# Designing a minibinder against UPF0235 protein COB04_16775

The target is UPF0235 protein COB04_16775 from Gammaproteobacteria, or possibly one domain of it. The site spans a helix, a strand and the loop that follows the strand.

Target sequence: MSDFFSWHDSDLILNCHIQANAKSTEIIGLHGNAVKIRIAALPSQGKANVALVTHLATEFGVRKNQVSLLSGHTNKRKRFKIDQPQKIPSPLSTLIKIK

Starting binder, 94 residues: SLKIREKLSESERKKFFRLIKNGKFSSDPKKVKLIKRHLARVAKLLFREEGISYNVDAIDFQNPEEGQDALRYFAPFFFSSEELAEIPGIDVNQ

Predicted starting complex, target first:
Amino acid sequence: MSDFFSWHDSDLILNCHIQANAKSTEIIGLHGNAVKIRIAALPSQGKANVALVTHLATEFGVRKNQVSLLSGHTNKRKRFKIDQPQKIPSPLSTLIKIK
Amino acid sequence: SLKIREKLSESERKKFFRLIKNGKFSSDPKKVKLIKRHLARVAKLLFREEGISYNVDAIDFQNPEEGQDALRYFAPFFFSSEELAEIPGIDVNQ
Repeated sequence: MSDFFSWHDSDLILNCHIQANAKSTEIIGLHGNAVKIRIAALPSQGKANVALVTHLATEFGVRKNQVSLLSGHTNKRKRFKIDQPQKIPSPLSTLIKIK
Repeated sequence: SLKIREKLSESERKKFFRLIKNGKFSSDPKKVKLIKRHLARVAKLLFREEGISYNVDAIDFQNPEEGQDALRYFAPFFFSSEELAEIPGIDVNQ
């Protein structure tokens, strides 16, 4: 069992590995003990973080203020908190079930 | 980034500079609390201006890599390149 995610009550914690400068933004799946996410964002960490929060909010069916960065502000390894996700996107839907 | 710095008072920026320039804050809960208050101010501005939410309370300053990563990201909102060069423990020169 990987520890790439955890639940704190109804809030989901995700460990992510970010690949920036991709042609498109997409959640790829597991890569080691993290969720690999490609992001079509400029090299700036601020722009990458904004793009990630926006994409995660859409994919998990929440508002942007329900997605927050916990660690990895300048690092490819980032932890996010998603408050009360309304859905789990593919390909994660087979690995994570809503509590 | 330049717009965020303009919304911070000179007094606030100078207090934060002195707090992190001397180092030795990761094992001092009072200093960590003060650092997080300064970071929360910028996080609030970033939420208002760019819609991004940073949970600065979650930063573990007892983990040096995590604390340094957070400061590397946030310090440029407070300080110029010249000021950043004076701060030990912020890896801006390697």

A binder loop pairs with the target strand at Leu69, while the binder's third helix meets the target loop around His73. All structures and binding outcomes here come from computation, with nothing measured. Each mutant is built on the baseline, the best design so far, and compared with it.

## 1. Ser53 to Asp

Binder loop residue Ser53 rests on target Ser68 and forms a backbone hydrogen bond with Leu69. With Asp here, the mutant is predicted to bind far worse and has no reliable pose. A negative charge may be costly to shield from water beside the paired backbones.

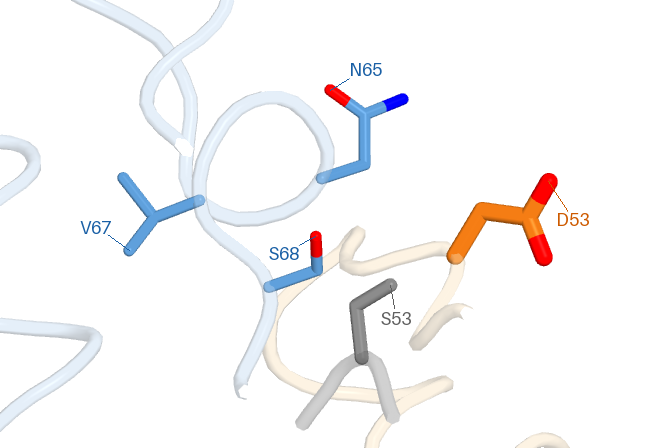
Ser53 to Asp, overlaid on the baseline pose near target Asn65, Val67 and Ser68, with the old side chain gray, the new one orange and target residues blue. In every panel, a dashed line is a polar contact in that particular model; some don't hold up in repeat predictions, and the text doesn't count them.

## 2. Asp69 to Ser

Asp69, in the binder's third helix, sits against target Gly72, His73 and Thr74, hydrogen bonding to the last two, including their backbone. The Ser mutant is a much poorer predicted binder, with uncertain placement. One short hydroxyl probably cannot replace a carboxylate that accepts several hydrogen bonds.

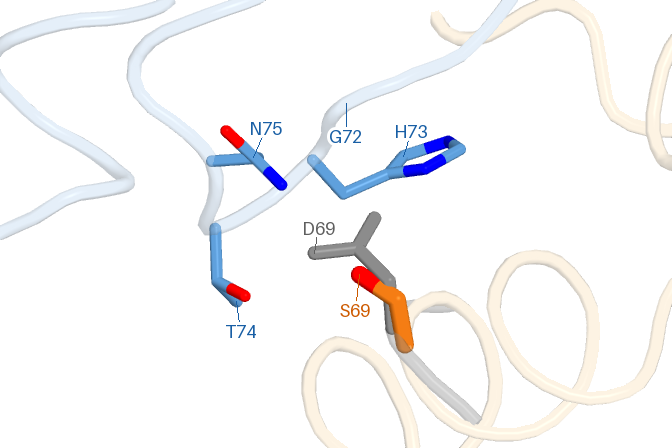
Asp69 to Ser, overlaid on the baseline pose beside target Gly72 to Asn75.

## 3. Glu66 to Tyr and Asp69 to Phe

Two acids in the third helix become aromatic: Glu66, which touches target Ser71, and Asp69, which bonds to the target loop. The mutant is predicted to bind much worse, and no convincing complex emerges. Phe cannot make Asp's hydrogen bonds, though either ring might also crowd the site.

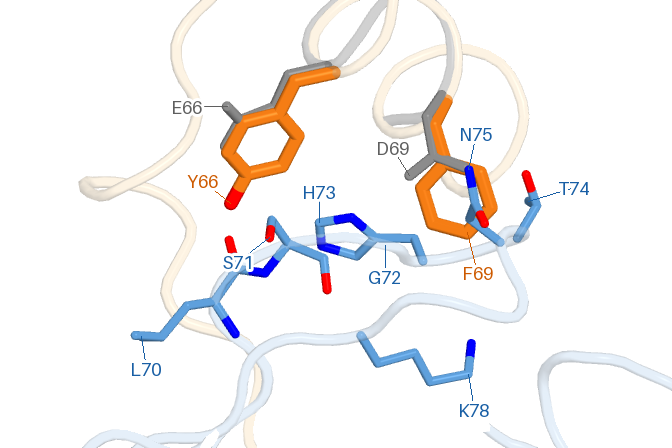
Glu66 to Tyr and Asp69 to Phe, overlaid on the baseline pose along target Leu70 to Asn75.

## 4. Tyr73 to Gln

The binder's Tyr73, further along that helix, lies across target Gln45, Gly46, His73 and Thr74. Gln makes a far poorer predicted binder whose position is unresolved. A broad ring likely bridges the target's helix and loop better than a thin, flexible side chain.

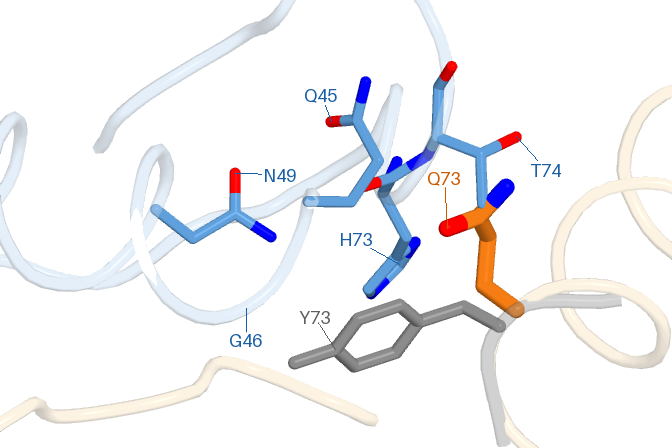
Tyr73 to Gln, overlaid on the baseline pose near target Gln45, Gly46, His73 and Thr74.

## 5. Arg72 to Pro

Binder Arg72 only grazes target Thr74. The Pro mutant is predicted to bind far worse, without a dependable pose. So little contact explains little, but Pro lacks a backbone NH and may distort the helix carrying Asp69 and Tyr73.

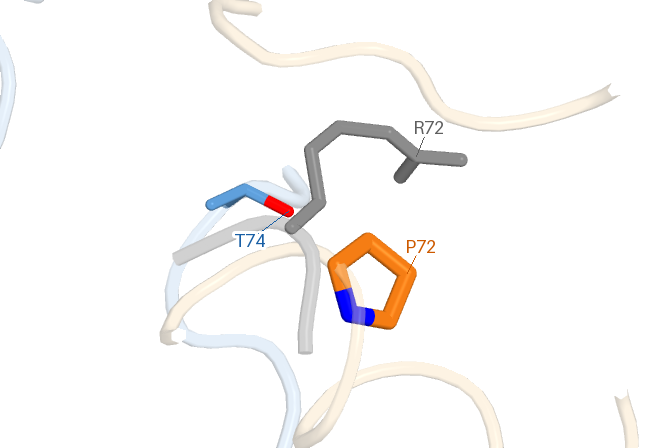
Arg72 to Pro beside target Thr74.

## 6. Asp69 to Glu and Arg72 to Leu

This mutant lengthens the binder acid that bonds to target His73 and Thr74, and makes the neighbor that brushes Thr74 hydrophobic. It is a much poorer predicted binder and cannot be placed reliably. Glu may overshoot the loop, but this pair alone cannot separate the two effects.

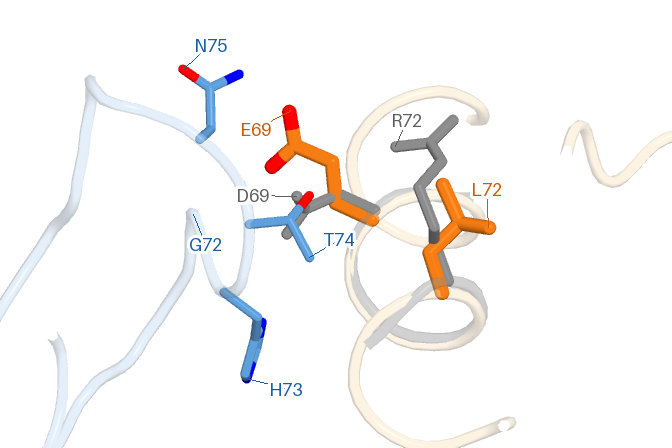
Asp69 to Glu and Arg72 to Leu, overlaid on the baseline pose by target Gly72 to Asn75.

## 7. Ile52 to Phe and Asp69 to Gly

Ile52, in the binder loop, nestles against Asn49, Val50 and Val53 of the target helix, while Asp69 holds the target loop. With both changed, the mutant is predicted to bind much worse and its docking is uncertain. Gly removes the side-chain hydrogen bonds, and Phe may be too bulky; either could be responsible.

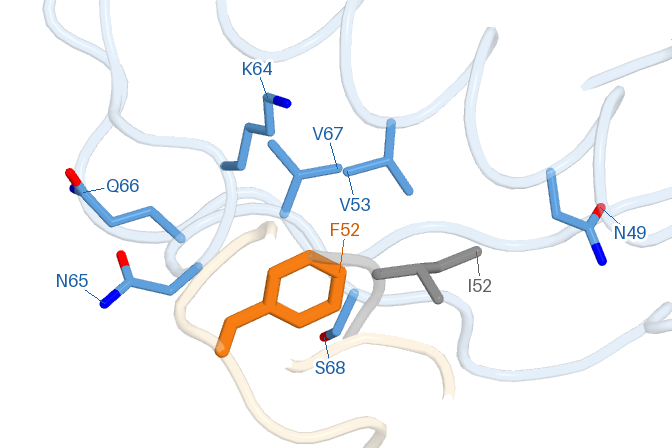
Ile52 to Phe, overlaid on the baseline pose near target Asn49, Val53 and Lys64 to Ser68.

## 8. Asn55 to Arg

Binder loop residue Asn55 pairs its backbone with target Leu69 and touches Leu70. The Arg mutant is predicted to bind better and becomes the baseline.

Arg keeps both contacts and also reaches target Ser68, which gains a hydrogen bond from binder Ser53. Wider coverage of the strand seems to outweigh any repulsion from the target's nearby Lys81.

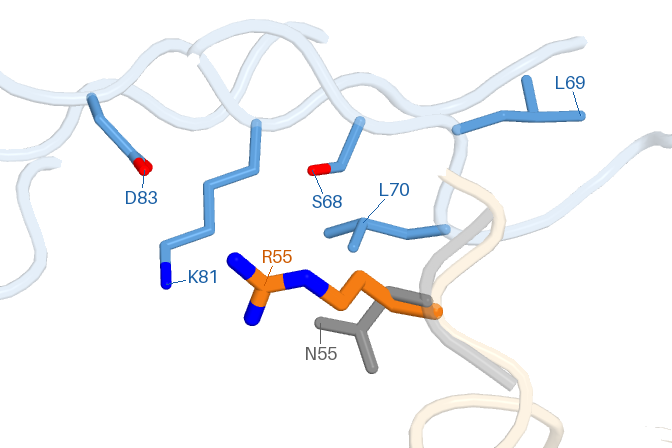
Asn55 to Arg beside target Ser68, Leu69, Leu70 and Lys81.

## 9. Tyr54 to Phe and Ala70 to Ile

The binder's Tyr54 hydrogen bonds to target Asn49 and leans on Leu69 and His73. Its Ala70, in the third helix, just brushes His73. Changing both gives a far poorer predicted binder with no trustworthy pose. The missing hydroxyl, crowding by Ile, or both could account for it.

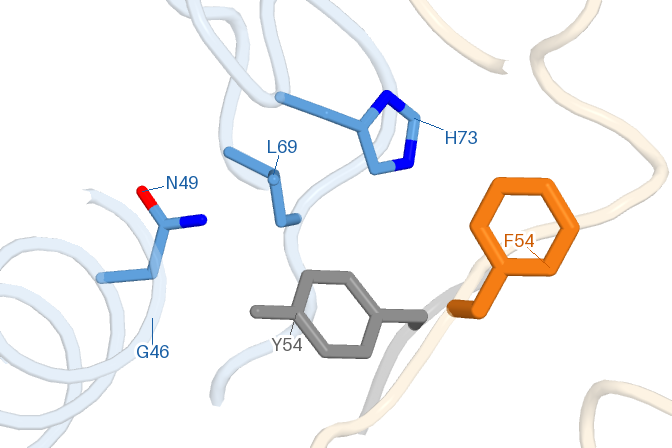
Tyr54 to Phe, overlaid on the baseline pose among target Gly46, Asn49, Leu69 and His73.

## 10. Ser11 to Lys and Ser53 to His

Ser11, in the binder's first helix, has no lasting target contact. Ser53 touches and hydrogen bonds to target Ser68, and pairs with Leu69. This mutant is predicted to bind far better, so both changes enter the baseline.

Lys11 also lacks a steady contact. His53 keeps the packing and backbone pairing but loses the bond to Ser68. Its ring may cover the strand more fully, but the contacts do not explain the gain, and neither change can be credited alone.

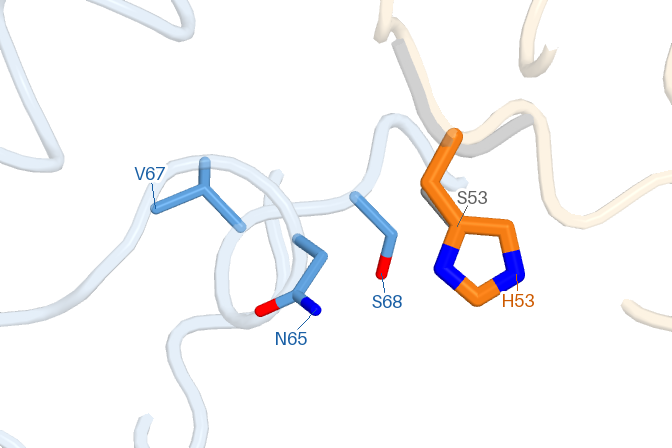
Ser53 to His near target Asn65, Val67 and Ser68.

## 11. Asp69 to Gln

In this baseline, binder Asp69 hydrogen bonds to the backbone of target His73, Thr74 and Asn75, and to the Thr74 side chain. Gln yields a much poorer predicted binder with an unsettled pose. Being longer and neutral, it probably matches this cluster of donors poorly.

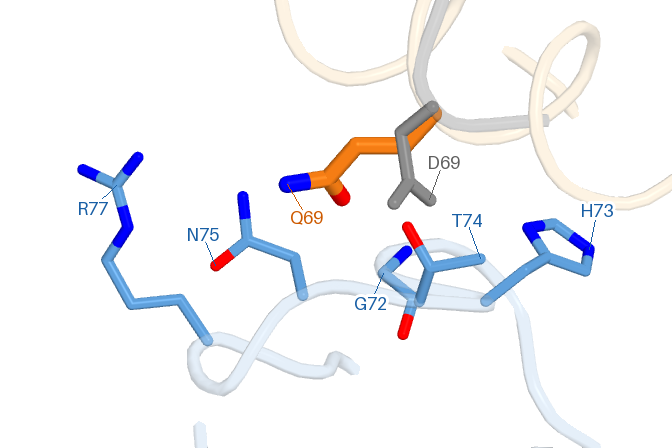
Asp69 to Gln, overlaid on the baseline pose near target Gly72 to Asn75 and Arg77.

## 12. Asp69 to Glu

Here the binder residue bonded to target His73, Thr74 and Asn75 keeps its charge and gains one methylene. The mutant is predicted to bind far worse, with no clear placement. Charge alone appears insufficient: the loop likely needs the carboxylate at Asp's reach.

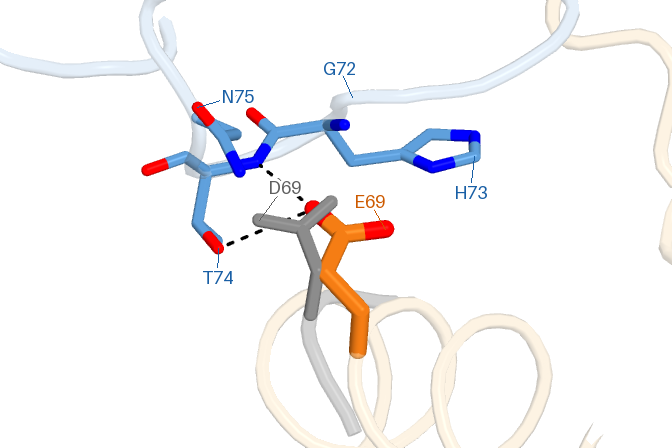
Asp69 to Glu beside target Gly72 to Asn75.

## 13. Ile52 to Glu

Binder Ile52 covers target Asn49, Val50 and Val53. The Glu mutant is a far poorer predicted binder and lacks a credible pose. Two valines offer a carboxylate nothing in exchange for the water it would shed, which likely explains the loss.

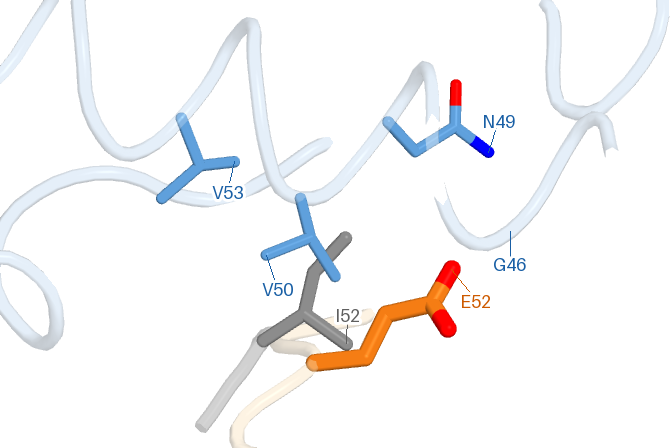
Ile52 to Glu, overlaid on the baseline pose against target Asn49, Val50 and Val53.

## 14. His53 to Leu and Glu66 to Asp

Binder His53 lies on target Ser68 and pairs with Leu69, while Glu66 rests against target Ser71. The double mutant is predicted to bind better and takes over as the baseline.

Leu53 retains both contacts and adds target Asn65, whereas the shorter Asp66 hardly reaches Ser71. Broader packing by Leu is a plausible reason, though the changes are not tested separately.

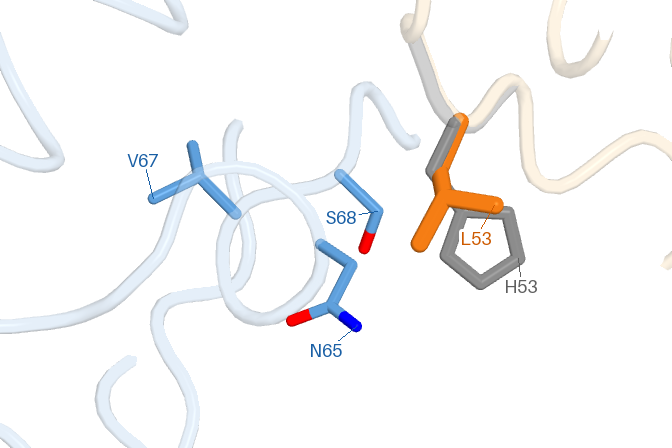
His53 to Leu near target Asn65, Val67 and Ser68.

## 15. Phe47 to Glu and Leu53 to Ser

Phe47, in the binder's second helix, touches target Asn65. So does Leu53, which also meets Ser68 and Leu69. Replacing both gives a much poorer predicted binder of uncertain orientation. Earlier baselines hold a pose with Ser53, so suspicion falls on Glu47 or on losing both hydrophobic side chains together.

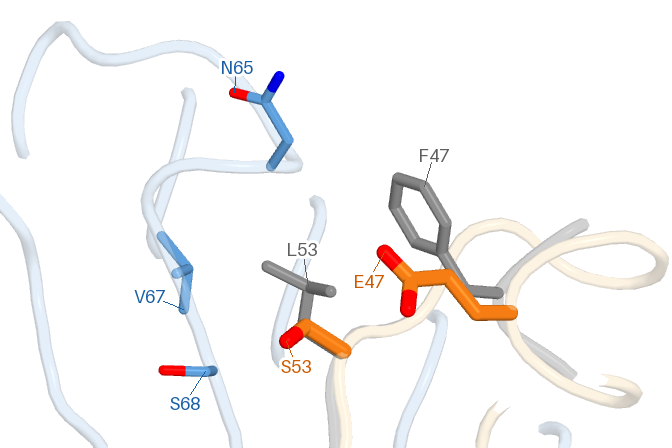
Phe47 to Glu and Leu53 to Ser near target Asn65, Val67 and Ser68.

## 16. Ile52 to Glu and Asp69 to Glu

Glu replaces both the binder residue covering target Val50 and Val53 and the one bonded to the target loop. The mutant is predicted to bind far worse, again without a reliable pose. Each change is damaging alone, and neither appears to compensate for the other.

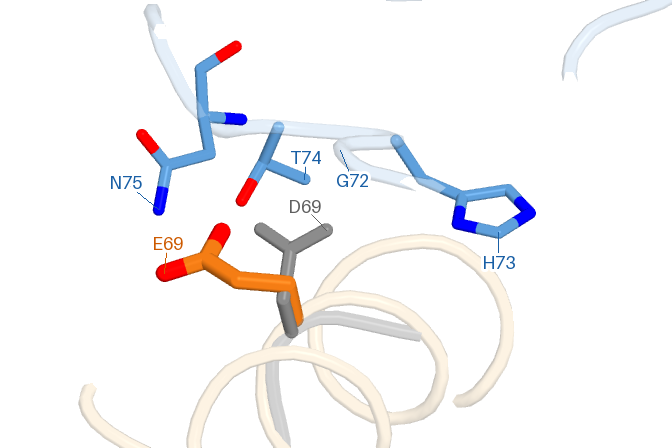
Asp69 to Glu, overlaid on the baseline pose beside target Gly72 to Asn75.

## 17. Arg72 to Leu

Binder Arg72, which skims target Thr74, now becomes Leu on its own. The result is a much poorer predicted binder. Leu still skims Thr74, but a salt bridge between binder Glu65 and target Arg77 disappears. Arg72 may act indirectly, supporting the helix or positioning its acidic side chains.

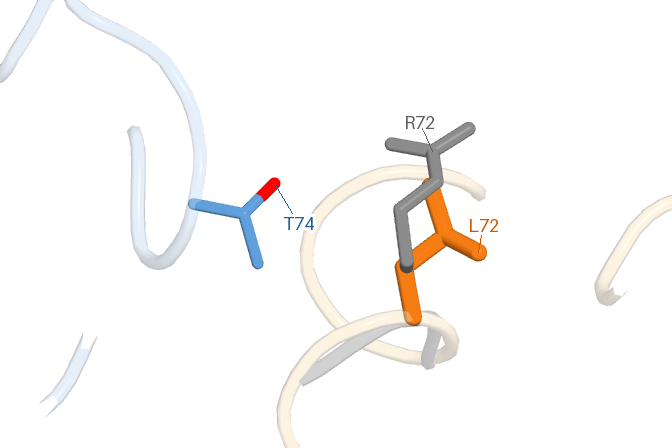
Arg72 to Leu beside target Thr74.

## 18. Ile52 to Phe and Tyr73 to Leu

Binder Ile52 sits on target Asn49, Val50 and Val53, and binder Tyr73 spans target Gln45, Gly46, His73 and Thr74. Though the replacements are hydrophobic, the mutant is predicted to bind much worse, and its pose is doubtful. Shape may matter at either position, with Phe too large or Leu too small.

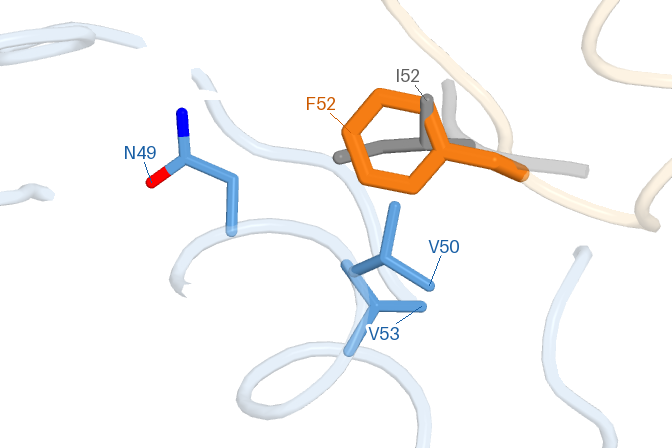
Ile52 to Phe against target Asn49, Val50 and Val53.

## 19. Tyr54 to Phe

This change removes only the hydroxyl from binder Tyr54, which bonds to target Asn49 and packs against Leu69 and His73. The mutant is a far poorer predicted binder, with no well-defined pose. Since the ring remains, the hydrogen bond is probably the important loss, and it could also account for mutant 9.

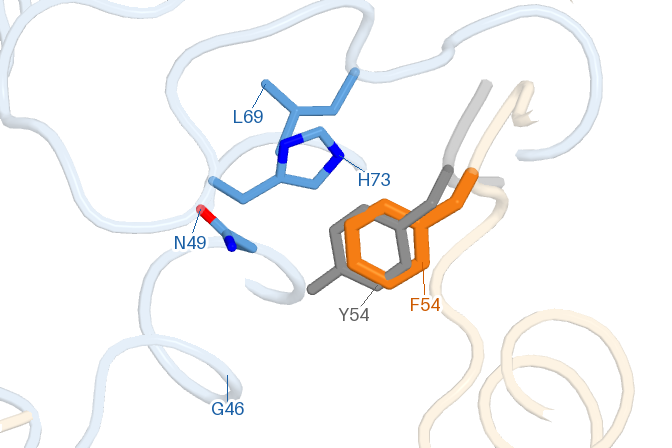
Tyr54 to Phe among target Gly46, Asn49, Leu69 and His73.

## The resulting design

Mutant 14 is the best overall. It carries Ser11 to Lys, Ser53 to Leu, Asn55 to Arg and Glu66 to Asp, has a confidently modelled interface, and is predicted to bind far better than the start.

Final sequence: SLKIREKLSEKERKKFFRLIKNGKFSSDPKKVKLIKRHLARVAKLLFREEGILYRVDAIDFQNPEDGQDALRYFAPFFFSSEELAEIPGIDVNQ

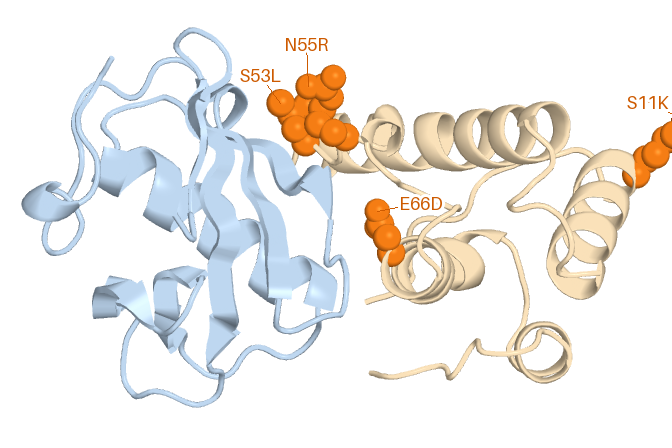
The final complex, with the target pale blue, the binder pale orange and side chains that differ from the start as orange spheres.

## What this target wants

The predictions favor Asp at binder position 69, whose short carboxylate suits the target's His73 to Asn75 loop; Ser, Gln and Glu all fall well short. They also favor Ile52 against the target valines, Tyr54 with its hydroxyl on target Asn49, and the Tyr73 ring bridging the target's helix and loop.

Along the target strand, the favored designs keep their backbone pairing with Leu69 and present larger side chains: Arg at binder position 55 and, with less certain credit, His or Leu at 53. The best model also places binder Phe47 on target Asn65, and has salt bridges from binder Glu50 and Glu65 to target Lys47 and Arg77, respectively.

The predictions argue against acidic residues at binder positions 52 and 53, and against Pro or Leu in place of Arg72, however little it touches the target.